Scientist: A helical leucine lies beneath a cluster of antibody side chains on our target, a signal transduction histidine kinase dimerisation/phosphoacceptor domain-containing protein.

The target sequence is: MKHEFVNPLKPIGYVEPEVLQHEAAVRLFIGRVATLVDELDSAARTVNADSPATARHLRLVSQQMSAMALTALETWPKGPRRS

The starting antibody Fv is: VH: EVQLVESGGGLVQPGGSLRLSCAASGFEFYPFKMNWVRQAPGKGLEWVGEINLEYRGYTTHYAESVKGRFTISRDDSKNSLYLQMNSLKTEDTAVYYCARGGFFFKRRPELASGLDPWGQGTTVTVSS VL: DIVMTQTPLSLSVTPGQPASISCKSSQSLVDESGDTLLNWVLQKPGQSPQRLIYEASNRSSGVPDRFSGSGSGTDFTLKISRVEAEDVGVYYCMQYLSLTTFGQGTKLEIK

Predicted starting complex, target first:
């Protein structure tokens, strides 16, 4: 029976490379969605005086996109060093 | 749980420099704007400045009283906010607070409204 | 710059009695979405400030329901329905529509 061959003790604060890549990917995803939300909100401001109905629709889409980003931010696992 | 802890305050002569730090814990740091607010002895609260998020280019804004002398920066990998103060004046004597600013999405209006929580403050005294 | 003006600057209240603090802004604090960008902050003696009210009328989490905010546009009011000893401190209104500015503060004392 093999027990753990590799020293299971890693330096305190060590984080596996895959966890670091995941955290970076989450941050990148959130940043890209936030940029699109800003663009939608800017478009809504631009058209608001001339087409209030269109502005309201753009804000609704922006709100839906931010809900997706919030779900990702709140439900994706945090890296080990967050403790 | 959610904490902000300022450090780096001290006694400094006019014309000197000082760097303040604010360490954040208990929450995801990167989706929040961050602020510095100061309070001179016996006076009210005065906003010093803010720094935006990475995706908004870390843009900064300052109160006129400190513009050109103070620089706000942040390091999201260290959950830290900084205030570099140069050309200090006696009028800069105050307790300096960091305060978490608005969350980037208005869907969370309590978080988006900002200036919650505040740190415990660090004292800067500018005196000859 | 948006100027925030508070009245009164000092208030002395018998415990159990109501208190009311007024805040006026030099321009409307309503943004394009119809949200009112005004907070109320309390600084108790020897403590850091803490937010009480956001968006003019919403209590922050953990704030007792004896605190209420109202108003829109340029005129705002913070009310405490029954003042308690722990409510002593300085109350600030603040706007975050354009940069951030605070009122002068209202010192609440118990008589």
């Amino acid at each position: 029976m093999k027990h753990e061959f590799v020293n299971p003790l890693k330096p305190i604060g060590y984080v596996e490379p895959e966890v670091l890549q995941h955290e970076a990917a989450v941050r990148l995803f959130i940043g890209r969605v936030a940029t699109l939300v800003d663009e939608l909100d800017s478009a809504a401001r631009t058209v608001n005086a001339d087409s209030p109905a269109t502005a309201r629709h753009l804000r609704l889409v922006s709100q839906q996109m931010s809900a997706m980003a919030l779900t990702a931010l709140e439900t994706w696992p945090k890296g080990p060093r967050r403790s | 749980e959610v904490q902000l802890v300022e450090s780096g305050g001290g006694l400094v002569q006019p014309g000197g420099s000082l760097r303040l730090s604010c360490a954040a814990s208990g929450f995801e740091f990167y989706p929040f704007k961050m602020n510095w607010v100061r309070q001179a002895p016996g006076k009210g609260l005065e906003w010093v400045g803010e720094i935006n998020l990475e995706y908004r280019g870390y843009t900064t804004h300052y109160a006129e009283s400190v513009k050109g002398r103070f620089t706000i920066s942040r390091d999201d990998s260290k959950n830290s906010l900084y205030l570099q103060m140069n050309s200090l004046k006696t009028e800069d004597t105050a307790v300096y607070y960091c305060a978490r600013g608005g969350f980037f999405f208005k869907r969370r209006p309590e978080l988006a409204s900002g200036l919650d929580p505040w740190g415990q403050g660090t004292t800067v005294t500018v005196s000859s | 710059d948006i100027v925030m003006t508070q009245t009164p600057l000092s208030l002395s209240v018998t415990p159990g009695q109501p208190a009311s603090i007024s805040c006026k802004s030099s321009q409307s604090l309503v943004d394009e979405s119809g949200d009112t960008l005004l907070n109320w902050v309390l600084q108790k003696p020897g403590q850091s400030p803490q937010r009480l009210i956001y968006e003019a009328s919403n209590r922050s989490s953990g704030v007792p329901d004896r605190f209420s905010g109202s108003g829109s546009g340029t005129d705002f009011t913070l009310k405490i329905s029954r003042v308690e000893a722990e409510d002593v401190g300085v109350y600030y209104c603040m706007q975050y529509l354009s940069l951030t500015t605070f009122g002068q503060g209202t010192k609440l004392e118990i008589k």

How should I read the comparisons?

Colleague: Every structure and binding outcome is a prediction from a modelled interface, not a measurement. Numbering is sequential along each chain, and heavy-chain and light-chain residues belong to the antibody.

Scientist: The first trial is heavy-chain p.Arg107Tyr, in CDR-H3, where the arginine rests against target Ala67 and Leu70. What happens?

Colleague: It ranks worse than the start, which we keep. The variant has no reliable pose, so contacts cannot explain why.

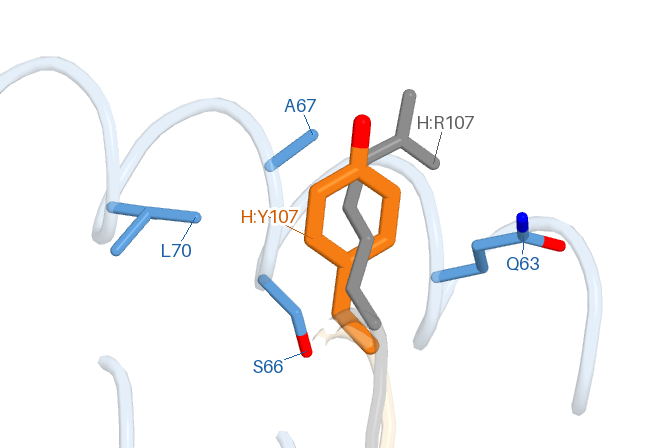
Heavy-chain p.Arg107Tyr, with the old side chain gray, the new one orange, and target Gln63, Ser66, Ala67 and Leu70 blue. These views use one predicted model apiece and draw its polar contacts as dashes; the discussion ignores those that don't recur across predictions.

Scientist: What about heavy-chain p.Pro31Asn + p.Arg108Ser? The CDR-H1 proline touches that leucine, target Leu73, while the CDR-H3 arginine meets target Leu70 and forms a salt bridge with Glu74.

Colleague: Predicted binding is weaker than for the start, and the placement is uncertain. Small polar residues may cover the leucines poorly, but neither swap is tested alone.

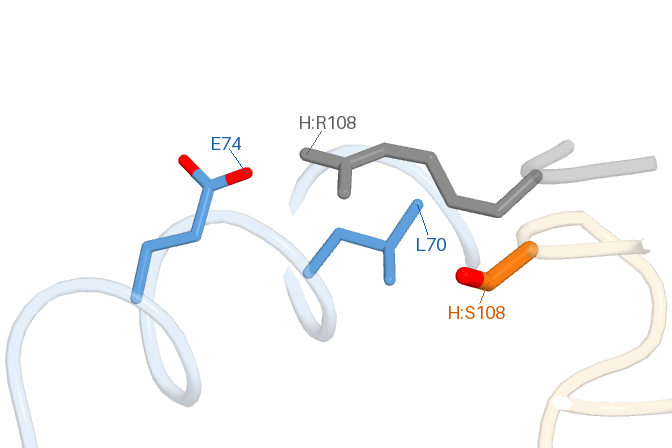
Heavy-chain p.Arg108Ser with target Leu70 and Glu74.

Scientist: In CDR-H2, heavy-chain Tyr55 lies along target Ala34, Thr35 and Asp38. How does p.Tyr55Lys fare?

Colleague: It underperforms the start in silico, with no dependable pose. Lysine could in principle pair with the aspartate, but probably cannot replace a broad ring lying against the helix.

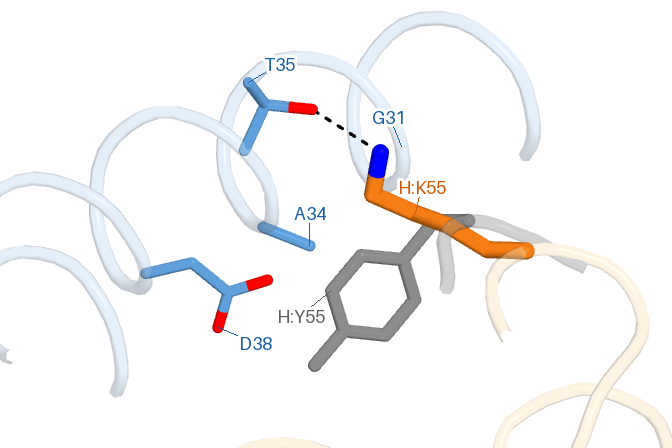
Heavy-chain p.Tyr55Lys with target Gly31, Ala34, Thr35 and Asp38.

Scientist: Next is heavy-chain p.Tyr30Met + p.Arg108Ala. The CDR-H1 tyrosine contacts target Arg27, Ile30 and Leu73, and the arginine contacts target Leu70 and Glu74.

Colleague: The pair ranks worse, so the start stays. The new contacts are unresolved, and the cost could come from losing the ring, shortening the arginine, or both.

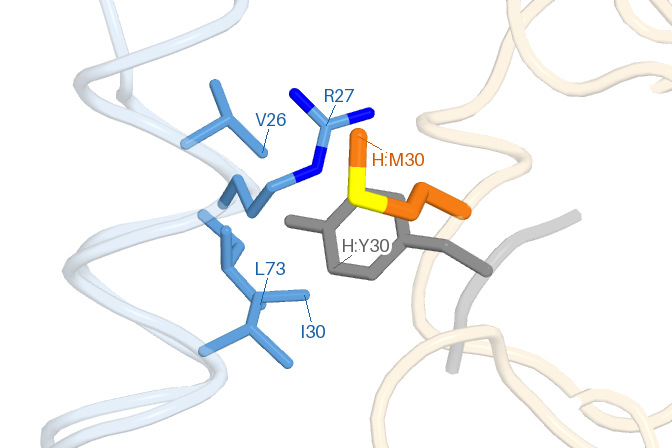
Heavy-chain p.Tyr30Met with target Val26, Arg27, Ile30 and Leu73.

Scientist: And heavy-chain p.Tyr55Arg, replacing the ring beside target Ala34, Thr35 and Asp38?

Colleague: Against the start, predicted binding is weaker. No trustworthy pose emerges, but with lysine also falling short, this spot seems to prefer tyrosine's shape to a positive charge.

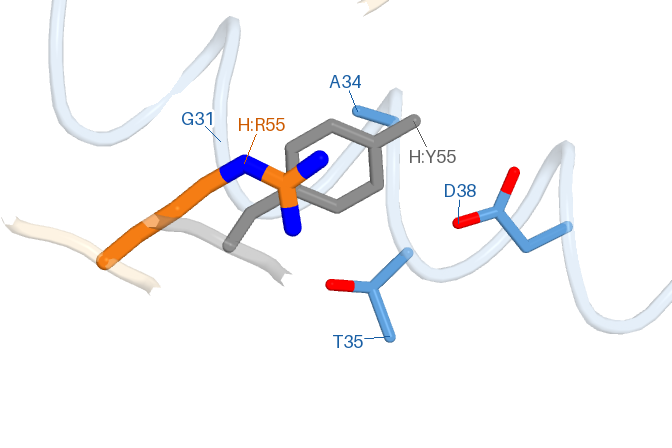
Heavy-chain p.Tyr55Arg with target Gly31, Ala34, Thr35 and Asp38.

Scientist: Light-chain Ser33, in CDR-L1, makes no consistent contact with the target. What does p.Ser33Asp do?

Colleague: It outperforms the start in silico and becomes the best design so far. The aspartate forms a salt bridge with target Arg45, which light-chain Glu32 already engages. Arginine can share its charged group between acidic partners, which likely explains the gain.

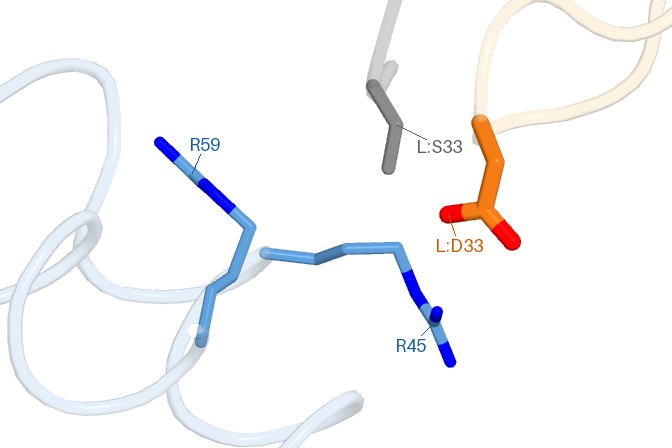
Light-chain p.Ser33Asp with target Arg45 and Arg59.

Scientist: On that background comes heavy-chain p.Tyr30Gly + light-chain p.Glu32Asp. The tyrosine touches target Arg27, Ile30 and Leu73, and the glutamate lies against target Arg45, pairing with its charge.

Colleague: That ranks far worse and is dropped, with no reliable geometry to inspect. Glycine removes the side chain and may loosen the loop, while aspartate keeps the charge but shortens its reach. Either could matter.

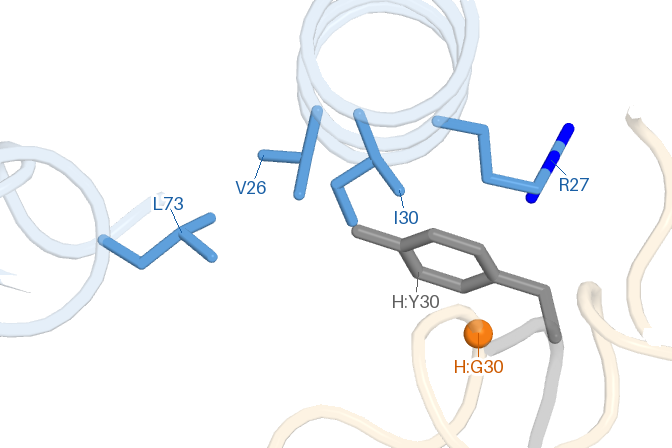
Heavy-chain p.Tyr30Gly with target Val26, Arg27, Ile30 and Leu73.

Scientist: Consider heavy-chain p.Tyr30Thr + heavy-chain p.Phe105Met + light-chain p.Glu32Val. Besides those same two positions, it changes a CDR-H3 phenylalanine seated among target Ala34, Val37, Ser66, Ala69 and Leu70.

Colleague: Predicted binding is far weaker than for the best design so far, and the pose is uncertain. Removing two rings and an acid plausibly costs both nonpolar contact and charge pairing, though the effects cannot be separated.

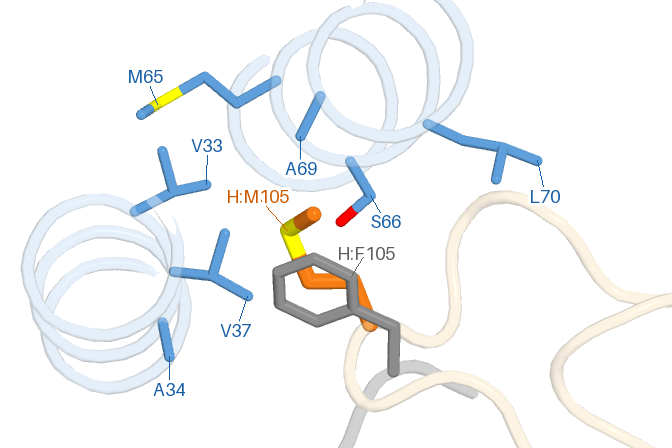
Heavy-chain p.Phe105Met with target residues including Ala34, Val37, Ser66, Ala69 and Leu70.

Scientist: Heavy-chain Arg56, in CDR-H2, has a salt bridge to target Asp38. How does p.Arg56Lys compare?

Colleague: It ranks better and is carried forward. Lysine makes the same salt bridge, so the contacts do not explain the difference. Its smaller charged tip may simply fit more easily.

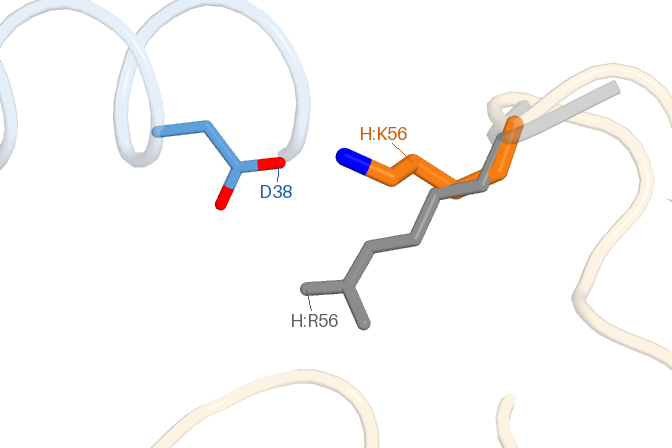
Heavy-chain p.Arg56Lys with target Asp38.

Scientist: What of heavy-chain p.Tyr30Asp by itself, where the ring meets target Arg27, Ile30 and Leu73?

Colleague: It underperforms by a wide margin in silico and is set aside. The complex cannot be placed with confidence. Despite the nearby arginine, a short charged side chain is probably a poor substitute for a ring against isoleucine and leucine.

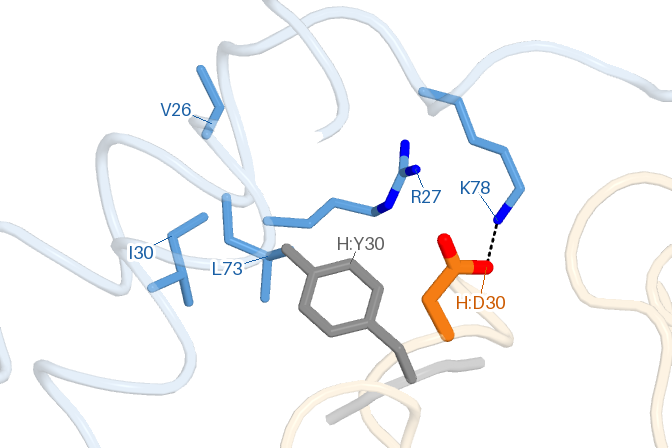
Heavy-chain p.Tyr30Asp with target Val26, Arg27, Ile30, Leu73 and Lys78.

Scientist: Now take heavy-chain p.Arg107Tyr + p.Arg108Tyr. The first arginine touches target Ala67 and Leu70, and the second touches Leu70 and pairs with Glu74.

Colleague: Predicted binding is stronger, and both swaps join the best design so far. Heavy-chain Tyr107 sits against target Asp41, Ser62 and Gln63, hydrogen bonding to the aspartate and serine. Heavy-chain Tyr108 keeps the contact with target Leu70 but gives up the salt bridge. Elsewhere, heavy-chain Glu28 loses touch with target Leu73, and heavy-chain Phe105 with target Leu70.

Tyrosine's ring and hydroxyl may suit this mixed surface. Yet p.Arg107Tyr alone ranks worse on the starting design, so its effect apparently depends on its neighbour or on the swaps kept since.

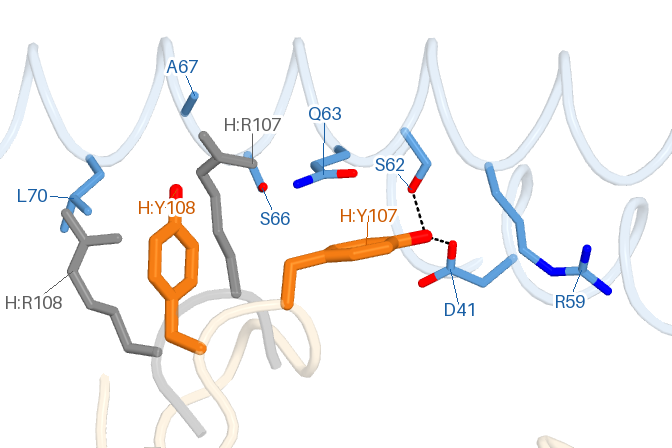
Heavy-chain p.Arg107Tyr + p.Arg108Tyr with target residues including Asp41, Ser62, Gln63 and Leu70.

Scientist: Heavy-chain p.Tyr30Phe removes the hydroxyl from the ring beside target Arg27, Ile30 and Leu73. What follows?

Colleague: The variant outperforms the best design so far in silico and replaces it. Phenylalanine keeps the same partners. Heavy-chain Ser77 gains a backbone hydrogen bond to target Arg82, while heavy-chain Glu28 loses a salt bridge to target Lys78, and heavy-chain Pro31 and Phe104 ease away from target Leu73. The ring seems to be what matters, and the hydroxyl may be unwelcome on this largely nonpolar patch.

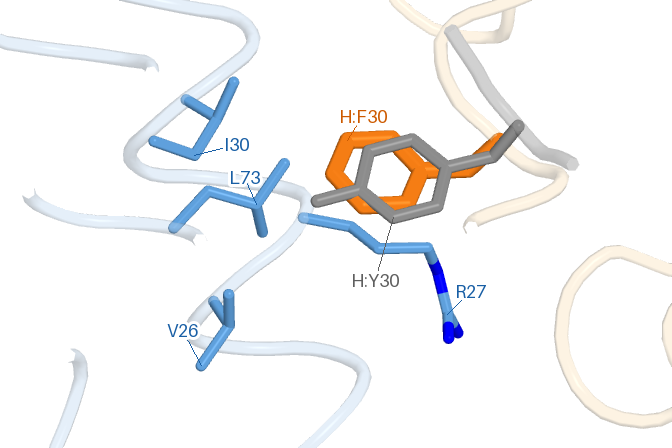
Heavy-chain p.Tyr30Phe with target Val26, Arg27, Ile30 and Leu73.

Scientist: How about heavy-chain p.Phe30Tyr + p.Phe105Leu? The first ring contacts target Arg27, Ile30 and Leu73, and the second spans target Ala34, Val37, Ser66, Ala69 and Leu70.

Colleague: It ranks worse, so both phenylalanines stay. The tyrosine keeps its position's contacts, but the leucine reaches only target Ser66. Heavy-chain Pro31, Phe103 and Phe104 settle against target Leu73, while heavy-chain Tyr55 no longer rests on target Asp38 and the hydrogen bond to target Arg82 disappears. Leucine may be too small to span the helices, although the trial also undoes a favorable swap.

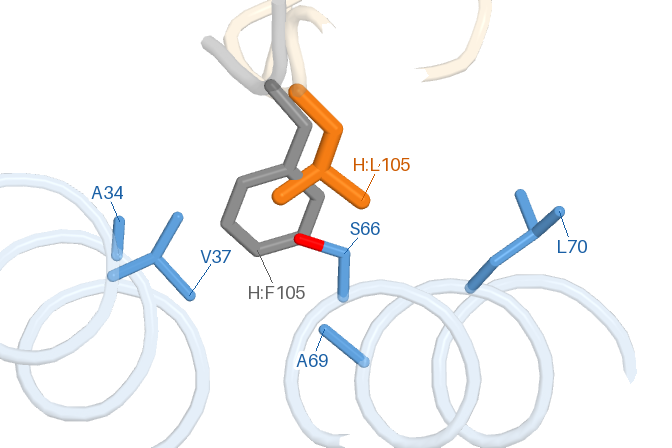
Heavy-chain p.Phe105Leu with target Ala34, Val37, Ser66, Ala69 and Leu70.

Scientist: Then there is heavy-chain p.Pro31Leu + p.Glu54Gln + p.Phe104Ile. The proline now only grazes target Leu73, the CDR-H2 glutamate brushes target Arg27, and the CDR-H3 phenylalanine lies on target Ile30 and Ala34.

Colleague: Together they give stronger predicted binding, and all are kept. Heavy-chain Leu31 rests against target Leu73, heavy-chain Gln54 just skims target Arg27 and Leu28, and heavy-chain Ile104 retains only target Ala34. Better nonpolar coverage of the target leucine is a plausible reason, but no single swap can take the credit.

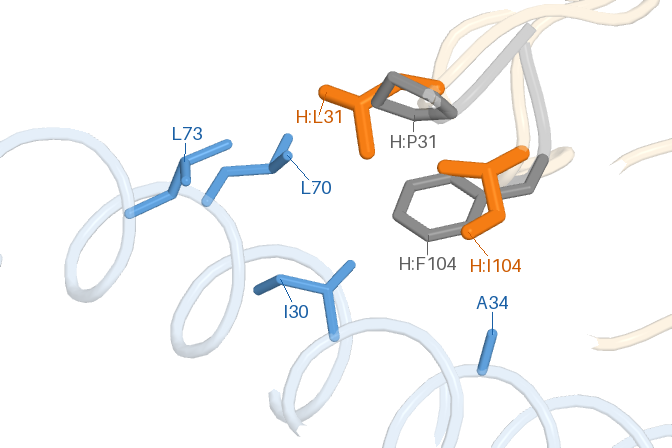
Heavy-chain p.Pro31Leu + p.Phe104Ile with target Ile30, Ala34, Leu70 and Leu73.

Scientist: Heavy-chain Lys106, in CDR-H3, touches target Asp41 and sits near the positive target Arg45. What does p.Lys106Arg change?

Colleague: It ranks about the same, so lysine stays. The arginine loses the aspartate contact and remains close to target Arg45, so any repulsion between like charges probably persists.

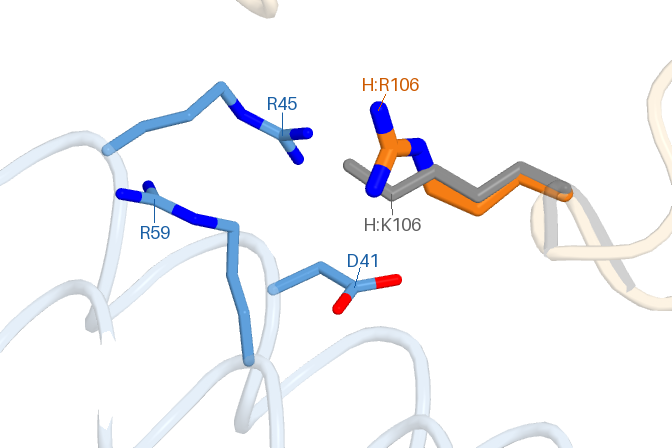
Heavy-chain p.Lys106Arg with target Asp41, Arg45 and Arg59.

Scientist: Which design is best overall?

Colleague: The one carrying light-chain p.Ser33Asp and heavy-chain p.Tyr30Phe + p.Pro31Leu + p.Glu54Gln + p.Arg56Lys + p.Phe104Ile + p.Arg107Tyr + p.Arg108Tyr. It ranks far better than the start, and its interface is predicted with confidence.

Its sequence is: VH: EVQLVESGGGLVQPGGSLRLSCAASGFEFFLFKMNWVRQAPGKGLEWVGEINLQYKGYTTHYAESVKGRFTISRDDSKNSLYLQMNSLKTEDTAVYYCARGGFIFKYYPELASGLDPWGQGTTVTVSS VL: DIVMTQTPLSLSVTPGQPASISCKSSQSLVDEDGDTLLNWVLQKPGQSPQRLIYEASNRSSGVPDRFSGSGSGTDFTLKISRVEAEDVGVYYCMQYLSLTTFGQGTKLEIK

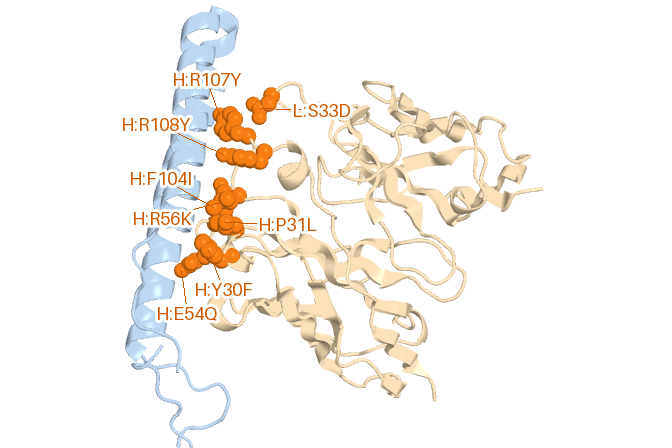
The whole final complex, with the target pale blue, the antibody pale orange, and side chains that differ from the start as orange spheres.

Scientist: So what does this target want from a binder?

Colleague: The predictions favor a nonpolar core with matched polar partners around it. In the core, heavy-chain Phe30 and Leu31 cover target Leu73, heavy-chain Ile104 meets target Ala34, heavy-chain Phe103 and Tyr108 cover target Leu70, and heavy-chain Phe105 spans the helices.

Around it, they favor heavy-chain Tyr55 and Lys56, offering target Asp38 a hydrogen bond and a salt bridge, and acids at light-chain positions 32 and 33 facing target Arg45. Heavy-chain Tyr107 supplies hydrogen bonds to target Asp41 and Ser62, though its gain appears only alongside the neighbouring tyrosine.

They disfavor a positive residue in place of heavy-chain Tyr55 and, especially, aspartate in place of the ring at heavy-chain position 30. Other nonaromatic residues there, and replacements for heavy-chain Phe105 or light-chain Glu32, also look best avoided, although that evidence comes only from combined swaps.